A binder for this site on a MazG nucleotide pyrophosphohydrolase domain protein from Pseudovibrio faced a mixed chemical problem. Where helices give way to loops, exposed backbone groups need hydrogen-bond partners, while hydrophobic and charged side chains sit close together. The binder was a nanobody, numbered here sequentially along its chain, as is the target. Nothing was measured: all structures and outcomes were computed predictions.

Target: MVTIESSASITAWGERTFGQVSDLTALIERAREELEALQVSVENGDSTRDVASEAAGIAILLHRLVGLHGVELSFAIDEKMARNRTRIWSLAGDGTGRHVA

Starting nanobody: QVQLAESGGGLVQPGGSLRLSCSASGGLDGLLSMGWYRQAPGKQRELVASIILNEDDITNYADSVKGRFTISRDNVEKRVYLEMNNLKPEDTAVYYCNAVTSTHVYWGQGTQVTVSS

This is the structural model for those sequences.
């Protein structure tokens, strides 16, 4: 048994705390709101601890979304990274990029 | 709206087998995934198995059921099954089917599975 949270454990917590989710877009709207708050935190120069806490809140919402599909987000990330490592990227010059193939 | 109907629950002795079935109104078209969850009295509902409804039919299982339970789908009958083998008393719970579309999650009303000698 691992002490690290999983999509399943976070989803179970969410159901116990908030009840069942029927409209998945509600989780997405909450994540959008939290991302706006995170942007403000970064622009204000908030501490590393505060920024990490805000980012974790968004990750928790994504875990709940994926967990309701019966999937572990960590497995989806592993598959995505395996594909990313084989892709060709167009670089924006600011540390971000988009794949071209 | 998707309505789900579970069947196949019952009383079985330890080591026994059961097969749960779940049907969805309108069949499986438009569903991204289906899964089985269970809830024992006083416990939170937990994922047992899930299946992503695509050409690959990717499946996931809780560690406690790996090797004993199998989730599958039947495109002809438009159903998802949970085959439960080597059942143990700790598998006793109400088992719920769920179905997920792009925007919504739907749940069945549950079927009781009791494993008792």
């Amino acid at each position: 048994m691992v002490t690290i949270e999983s999509s399943a454990s976070i989803t179970a917590w969410g159901e116990r705390t908030f009840g069942q989710v029927s409209d998945l877009t509600a989780l997405i709207e909450r994540a959008r709101e939290e991302l706006e708050a995170l942007q403000v935190s970064v622009e204000n120069g908030d501490s590393t601890r505060d920024v990490a806490s805000e980012a974790a809140g968004i990750a928790i919402l994504l875990h709940r979304l994926v967990g309701l599909h019966g999937v572990e987000l960590s497995f989806a990330i592993d598959e995505k990274m395996a594909r990313n490592r084989t892709r060709i990227w167009s670089l924006a010059g600011d540390g971000t990029g988009r794949h071209v193939a | 709206q998707v309505q789900l109907a579970e069947s196949g629950g019952g009383l079985v002795q330890p080591g026994g087998s059961l097969r749960l079935s779940c049907s969805a109104s309108g069949g499986l078209d438009g569903l991204l995934s289906m899964g089985w969850y269970r809830q024992a009295p006083g416990k939170q509902r937990e994922l047992v198995a899930s299946i992503i409804l695509n050409e690959d039919d990717i499946t996931n299982y809780a560690d406690s059921v790996k090797g004993r339970f199998t989730i599958s789908r039947d495109n002809v009958e438009k159903r998802v099954y949970l085959e439960m083998n080597n059942l143990k008393p700790e598998d006793t719970a109400v088992y719920y089917c769920n179905a997920v579309t792009s925007t919504h999650v739907y749940w069945g009303q549950g079927t009781q599975v009791t494993v008792s000698s």

In the starting model, the binder's CDR3 paired backbone to backbone with target Ser22 and Leu24. Residues from all three CDRs and the framework gathered around a second target stretch, Gly67 to Val71. This design was the first baseline, and each variant was made from, and compared with, the best design up to that point.

## Variant 1

S33T/I52L/N98L/H104M scored above the start and became the baseline. In CDR1, Ser33 had hydrogen-bonded to the backbone of target His69, whereas Thr33, with its extra methyl group, both bonded to that histidine and packed against it. The other new side chains kept the old partners: binder Leu52 lay against target Val71, Leu98 grazed target Leu68, and Met104 covered target Ser22 and Asp23.

Elsewhere, binder Ser50 switched its hydrogen bond from the backbone of target Gly70 to that of His69, and framework Arg45 lost its salt bridge to target Glu15. Closer packing around His69 may have helped, but no single change can take the credit.

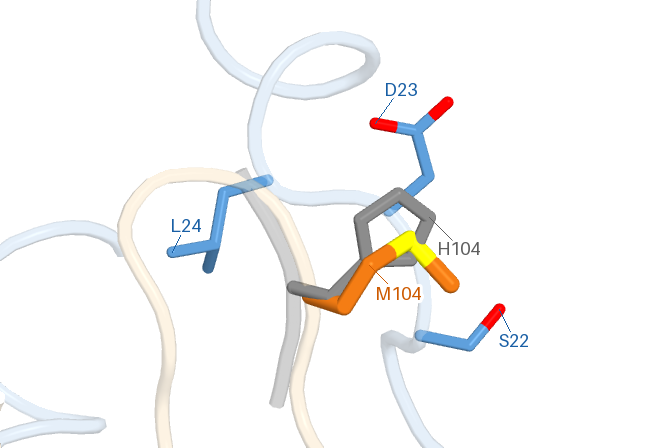
H104M beside target Ser22, Asp23 and Leu24, with the old side chain in gray, the new one in orange and target residues in blue. The close-ups each come from a single predicted structure, whose polar contacts are dashed; only those that persist from model to model count as bonds in the text.

## Variant 2

The CDR2 pair S50R/L52V ranked far lower, and the binder could no longer be placed reliably. Its Ser50 had offered a small hydroxyl to the target backbone, and Leu52 had rested on target Val71. A long, charged arginine probably suited that close approach poorly, while valine shortened the hydrophobic reach.

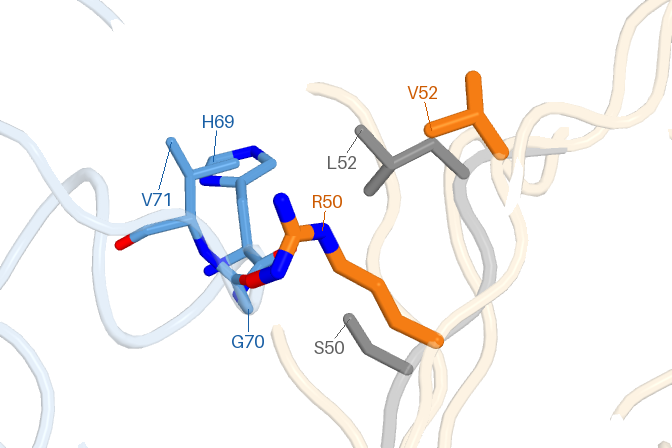
S50R/L52V with target His69, Gly70 and Val71.

## Variant 3

D56G/V100I outperformed the baseline in silico, and both changes were kept. In CDR3, Val100 had packed against target His69, and isoleucine, one carbon larger, also reached target Leu68. That added hydrophobic contact is a plausible explanation. CDR2 position 56 had no lasting contact before or after, although an indirect contribution from glycine remained possible.

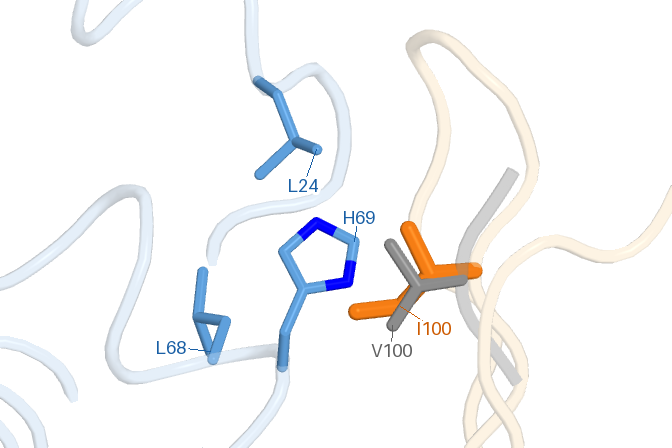
V100I with target Leu24, Leu68 and His69.

## Variant 4

L52F/L98G/I100A/T103S was computed to be strongly unfavorable, with no dependable pose. In the baseline, binder Ile100 covered target Leu68 and His69, Thr103 leaned on target Thr25, and Leu52 and Leu98 made only glancing contacts. Trimming the CDR3 side chains likely removed useful nonpolar surface, though the bulkier ring at binder position 52 could also have mattered.

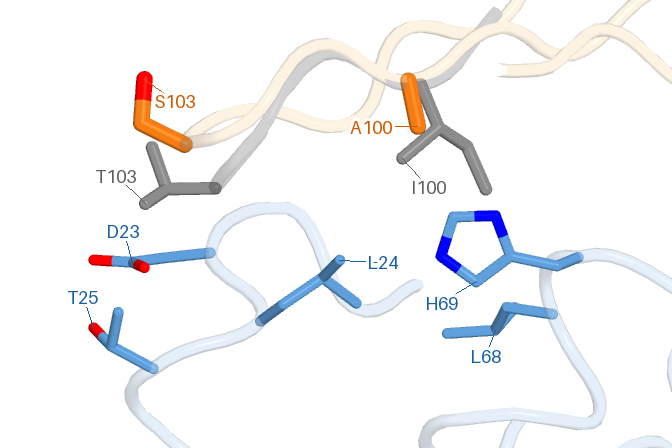
T103S/I100A laid onto the earlier design's pose, with target Asp23, Leu24, Thr25, Leu68 and His69.

## Variant 5

With L32V/V105Y, the design scored far below the baseline. CDR1 Leu32 had packed against target His69, while CDR3 Val105 had paired with the backbone of target Ser22 and nestled against Leu24. A rigid tyrosine ring may have disturbed that pairing, or the shorter Val32 may have uncovered the histidine. The modelled complex was too uncertain to tell.

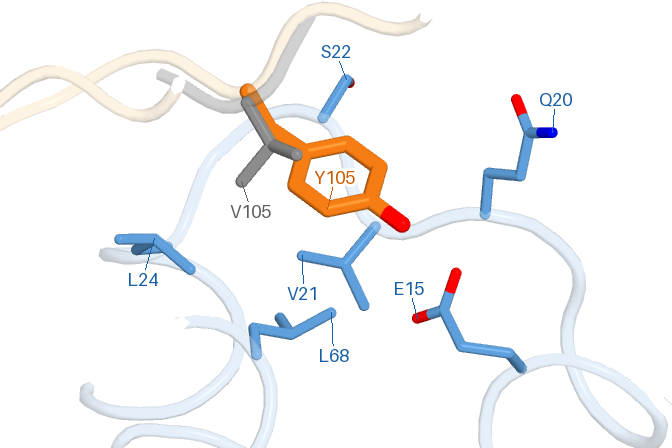
V105Y overlaid on the earlier design's pose, among target Glu15, Gln20, Val21, Ser22, Leu24 and Leu68.

## Variant 6

L98N/M104K, both in CDR3, ranked worse. Binder Lys104 formed a salt bridge with target Asp23 but gave up methionine's packing on Ser22. Binder Asn98, like the leucine before it, only brushed target Leu68. Both changes replaced hydrophobic groups with polar ones, and a salt bridge may not repay the cost of drawing its charges out of water.

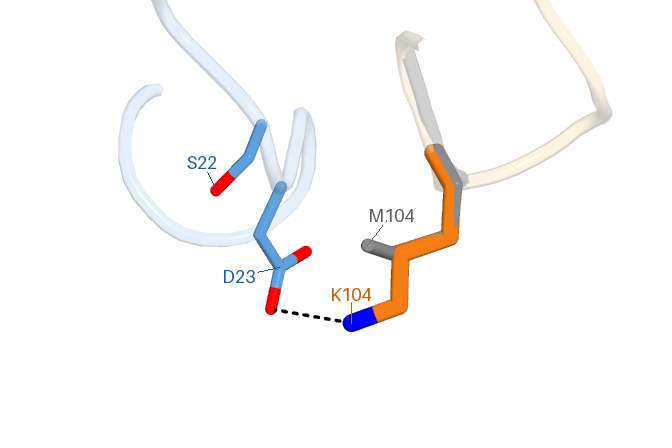
M104K beside target Ser22 and Asp23.

## Variant 7

L52Y/S102G/T103P/V105Y underperformed badly in silico and gave no trustworthy arrangement. Binder Leu52 and Ser102 had been marginal contacts, but Thr103 and Val105 had made the backbone hydrogen bonds to target Leu24 and Ser22. Proline lacks an amide hydrogen and restricts the chain, while glycine loosens it, so the CDR3 pairing may have been disrupted. The new tyrosines were also possible causes.

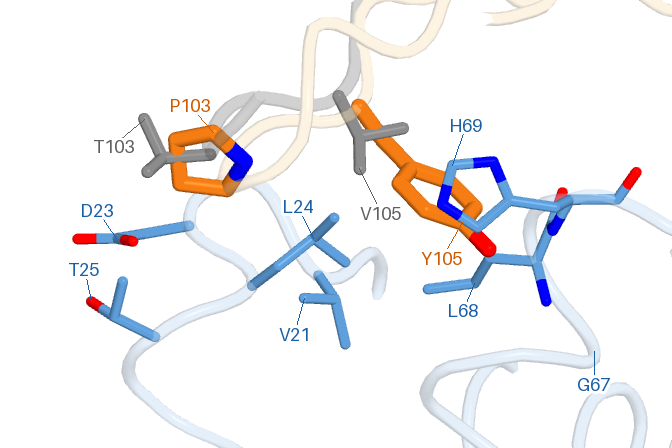
V105Y/T103P laid onto the earlier design's pose, near target Val21, Asp23 to Thr25, and Gly67 to His69.

## Variant 8

L32N/S50E ranked much lower than the baseline. Both binder positions had engaged target His69, Leu32 through packing and Ser50 through a bond to its backbone. No credible pose emerged, so the explanation is an inference: asparagine offered less hydrophobic cover, and charged glutamate could not donate a hydrogen bond as serine can.

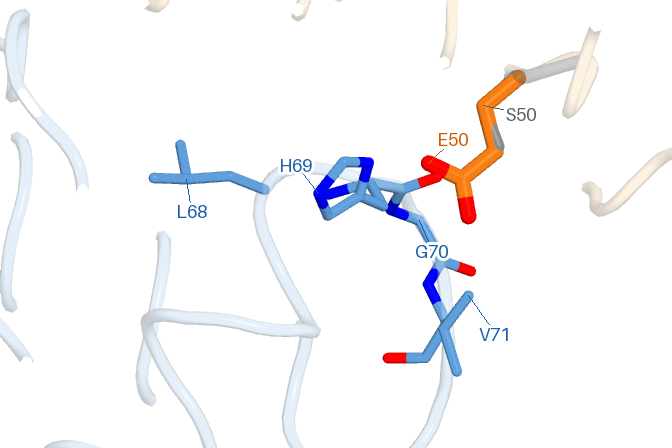
S50E overlaid on the earlier design's pose, with target Leu68, His69, Gly70 and Val71.

## Variant 9

The combination S50N/I100S/S102D/T103I scored far below the baseline, and its contacts could not be assigned. Serine at binder position 100 removed the hydrocarbon that had covered target Leu68 and His69, a likely cost. The other changes enlarged binder residues that had sat by the target's His69 backbone, Leu24 and Thr25, and any of them could have contributed.

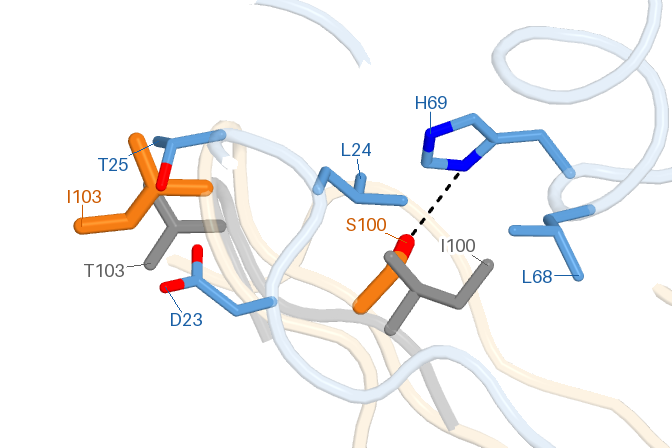
T103I/I100S with target Asp23, Leu24, Thr25, Leu68 and His69.

## Variant 10

L32N/T33D/S50Q/S102L was computed to be highly unfavorable, leaving the binder's position unresolved. Its Leu32, Thr33 and Ser50 had surrounded target His69 with packing and hydrogen bonds, whereas Ser102 had only skimmed target Leu24. Replacing so much of the histidine's environment at once was the likelier problem.

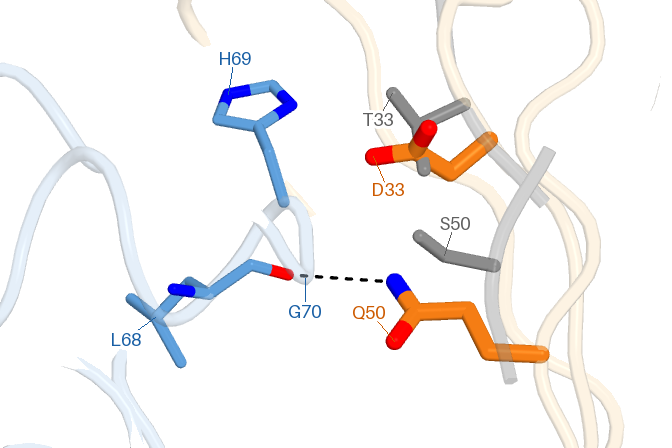
S50Q/T33D with target Leu68, His69 and Gly70.

## Variant 11

T33S/L98N/I100V/M104K ranked lower. Binder Ser33 kept a hydrogen bond to target His69 but lost the packing, and Val100 no longer reached target Leu68. Binder Asn98 gained a bond to the Leu68 backbone, Lys104 again traded contact with target Ser22 for a salt bridge to Asp23, and Ser50 returned to target Gly70. The new polar interactions apparently did not make up for the lost packing.

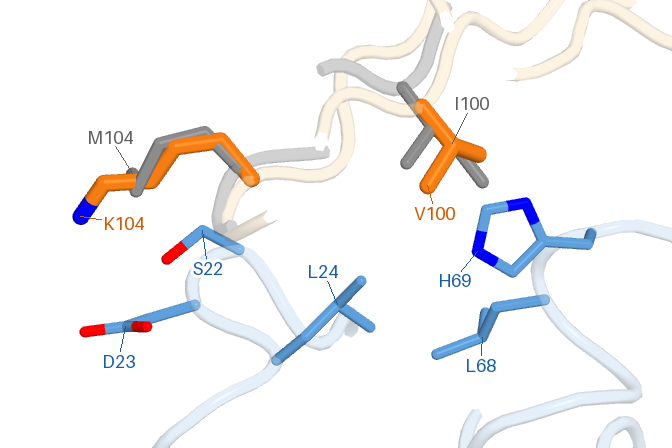
I100V/M104K with target Ser22, Asp23, Leu24, Leu68 and His69.

## Variant 12

S50Y/L98W ranked far worse, and no convincing complex was predicted. Large aromatic rings replaced the binder's serine at the backbone of target His69 and its leucine near target Leu68. Crowding is a reasonable guess, since a light contact such as that of Leu98 need not mean there is room for tryptophan.

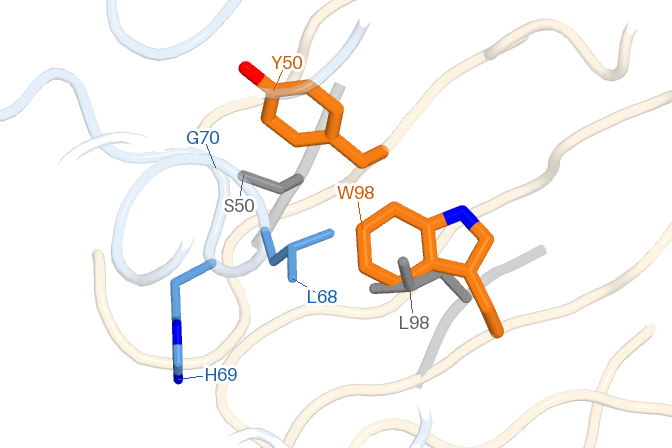
S50Y/L98W beside target Leu68, His69 and Gly70.

## Variant 13

D29S/T101V ranked higher and was carried forward as the baseline. Neither CDR1 position 29 nor CDR3 position 101 touched the target consistently, before or after, so their own contacts did not explain the gain. Binder Thr103 did acquire a hydrogen bond to target Asp23, perhaps through a small adjustment of the loop.

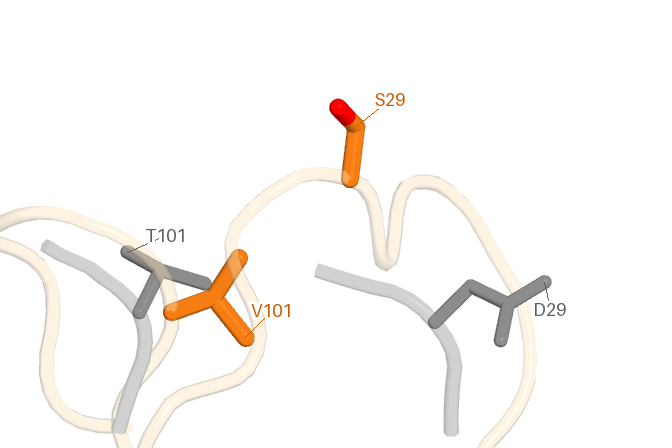
T101V/D29S, with no target residue close enough to be drawn.

## Variant 14

L32F/S50I/L98V/T103S scored far below the new baseline. Binder Phe32 still lay against target His69. Ile50 packed on target His69 and Gly70 but lacked serine's hydrogen bond, although binder Asn60 gained one to the Gly70 backbone. In CDR3, Val98 lost the faint contact with target Leu68, and Ser103 kept threonine's hydrogen bonds without its packing on target Thr25. The missing hydroxyl at 50 and methyl at 103 may both have counted.

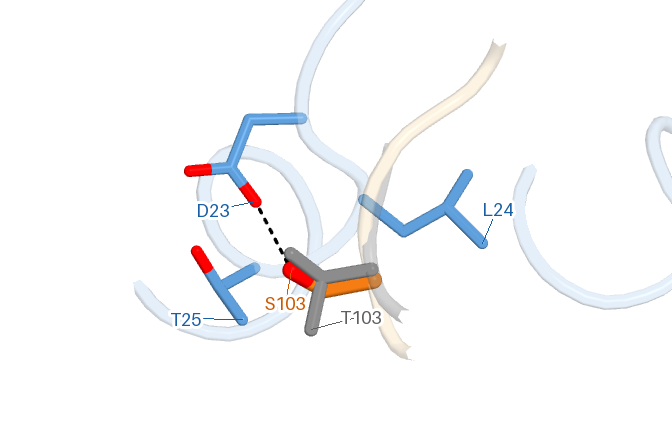
T103S beside target Asp23, Leu24 and Thr25.

## Variant 15

In silico, S50T/L98P/I100V/M104Y underperformed by a wide margin and settled into no clear pose. Proline at binder position 98, near target Leu68, may have distorted the strand leading into CDR3. Binder Val100 had already fallen short of that leucine in earlier models. The effects of threonine by target His69, and of tyrosine by target Ser22 and Asp23, could not be separated.

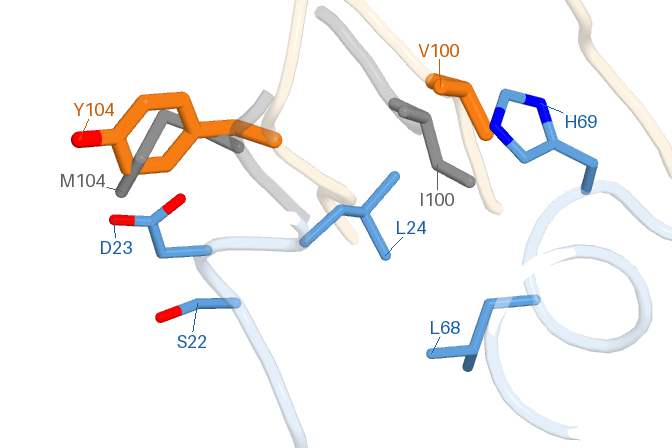
I100V/M104Y with target Ser22, Asp23, Leu24, Leu68 and His69.

## Variant 16

S50T/V105R was computed to be unfavorable. Binder Thr50 preserved the bond to the backbone of target His69 and added packing. Arg105 retained valine's contacts with target Ser22 and Leu24, and added a salt bridge to Glu15, a bond to the Val21 backbone and packing on Leu68.

Meanwhile, framework Tyr37 lost its hydrogen bond to target Gly67, and framework Gln44 and Leu47 parted from target Ala12 and Gly70, respectively. Accommodating the larger side chains may have shifted the binder, so that local gains cost contacts elsewhere.

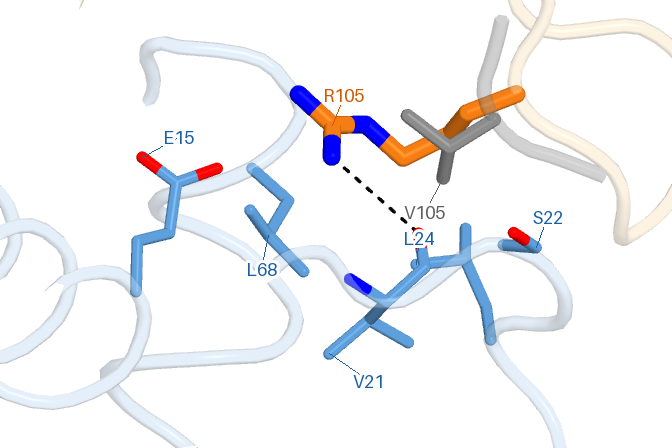
V105R among target Glu15, Val21, Ser22, Leu24 and Leu68.

## The final design

Variant 13 was the best overall, carrying D29S/S33T/I52L/D56G/N98L/V100I/T101V/H104M. It ranked far better than the start, and its interface was predicted with moderate confidence.

Final nanobody: QVQLAESGGGLVQPGGSLRLSCSASGGLSGLLTMGWYRQAPGKQRELVASILLNEGDITNYADSVKGRFTISRDNVEKRVYLEMNNLKPEDTAVYYCLAIVSTMVYWGQGTQVTVSS

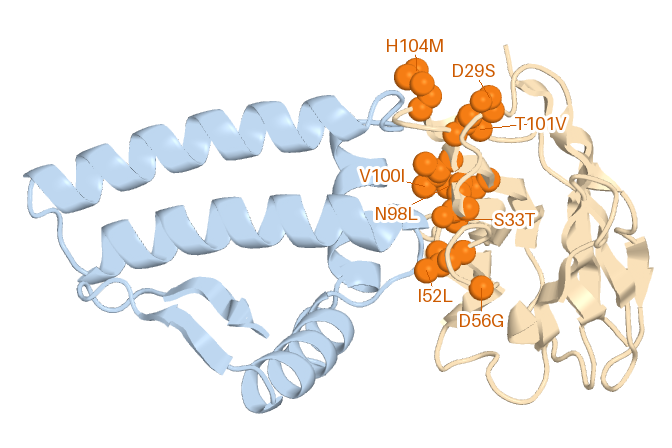
The whole final complex, with the target in pale blue, the binder in pale orange and side chains that differ from the start as orange spheres.

## What this target wants

Around target Leu68 to Val71, the predictions favored aliphatic packing combined with small hydrogen-bonding side chains. Binder Leu32, Thr33 and Ile100 enclosed target His69, with Ile100 extending to Leu68 and Ser50 bonding to the histidine's backbone. Leucines at binder positions 52 and 98 lay by target Val71 and Leu68. Every variant that replaced Ser50 ranked lower, although that change was never made alone.

Along target Ser22 to Thr25, they favored backbone pairing through binder Thr103 and Val105, with a flexible, nonpolar Met104 between them. Framework Tyr37, Gln44, Leu47, Asn60 and Trp107 completed the interface.

Since all changes came in groups, the cautions are inferences. The predictions argued against bulk or charge at binder position 50, smaller side chains at 100, tyrosine at 105, and proline or glycine in the contacting parts of CDR3. Variants with new salt bridges from 104 or 105 also ranked lower, suggesting that close packing and backbone hydrogen bonds mattered more here than added charge pairs.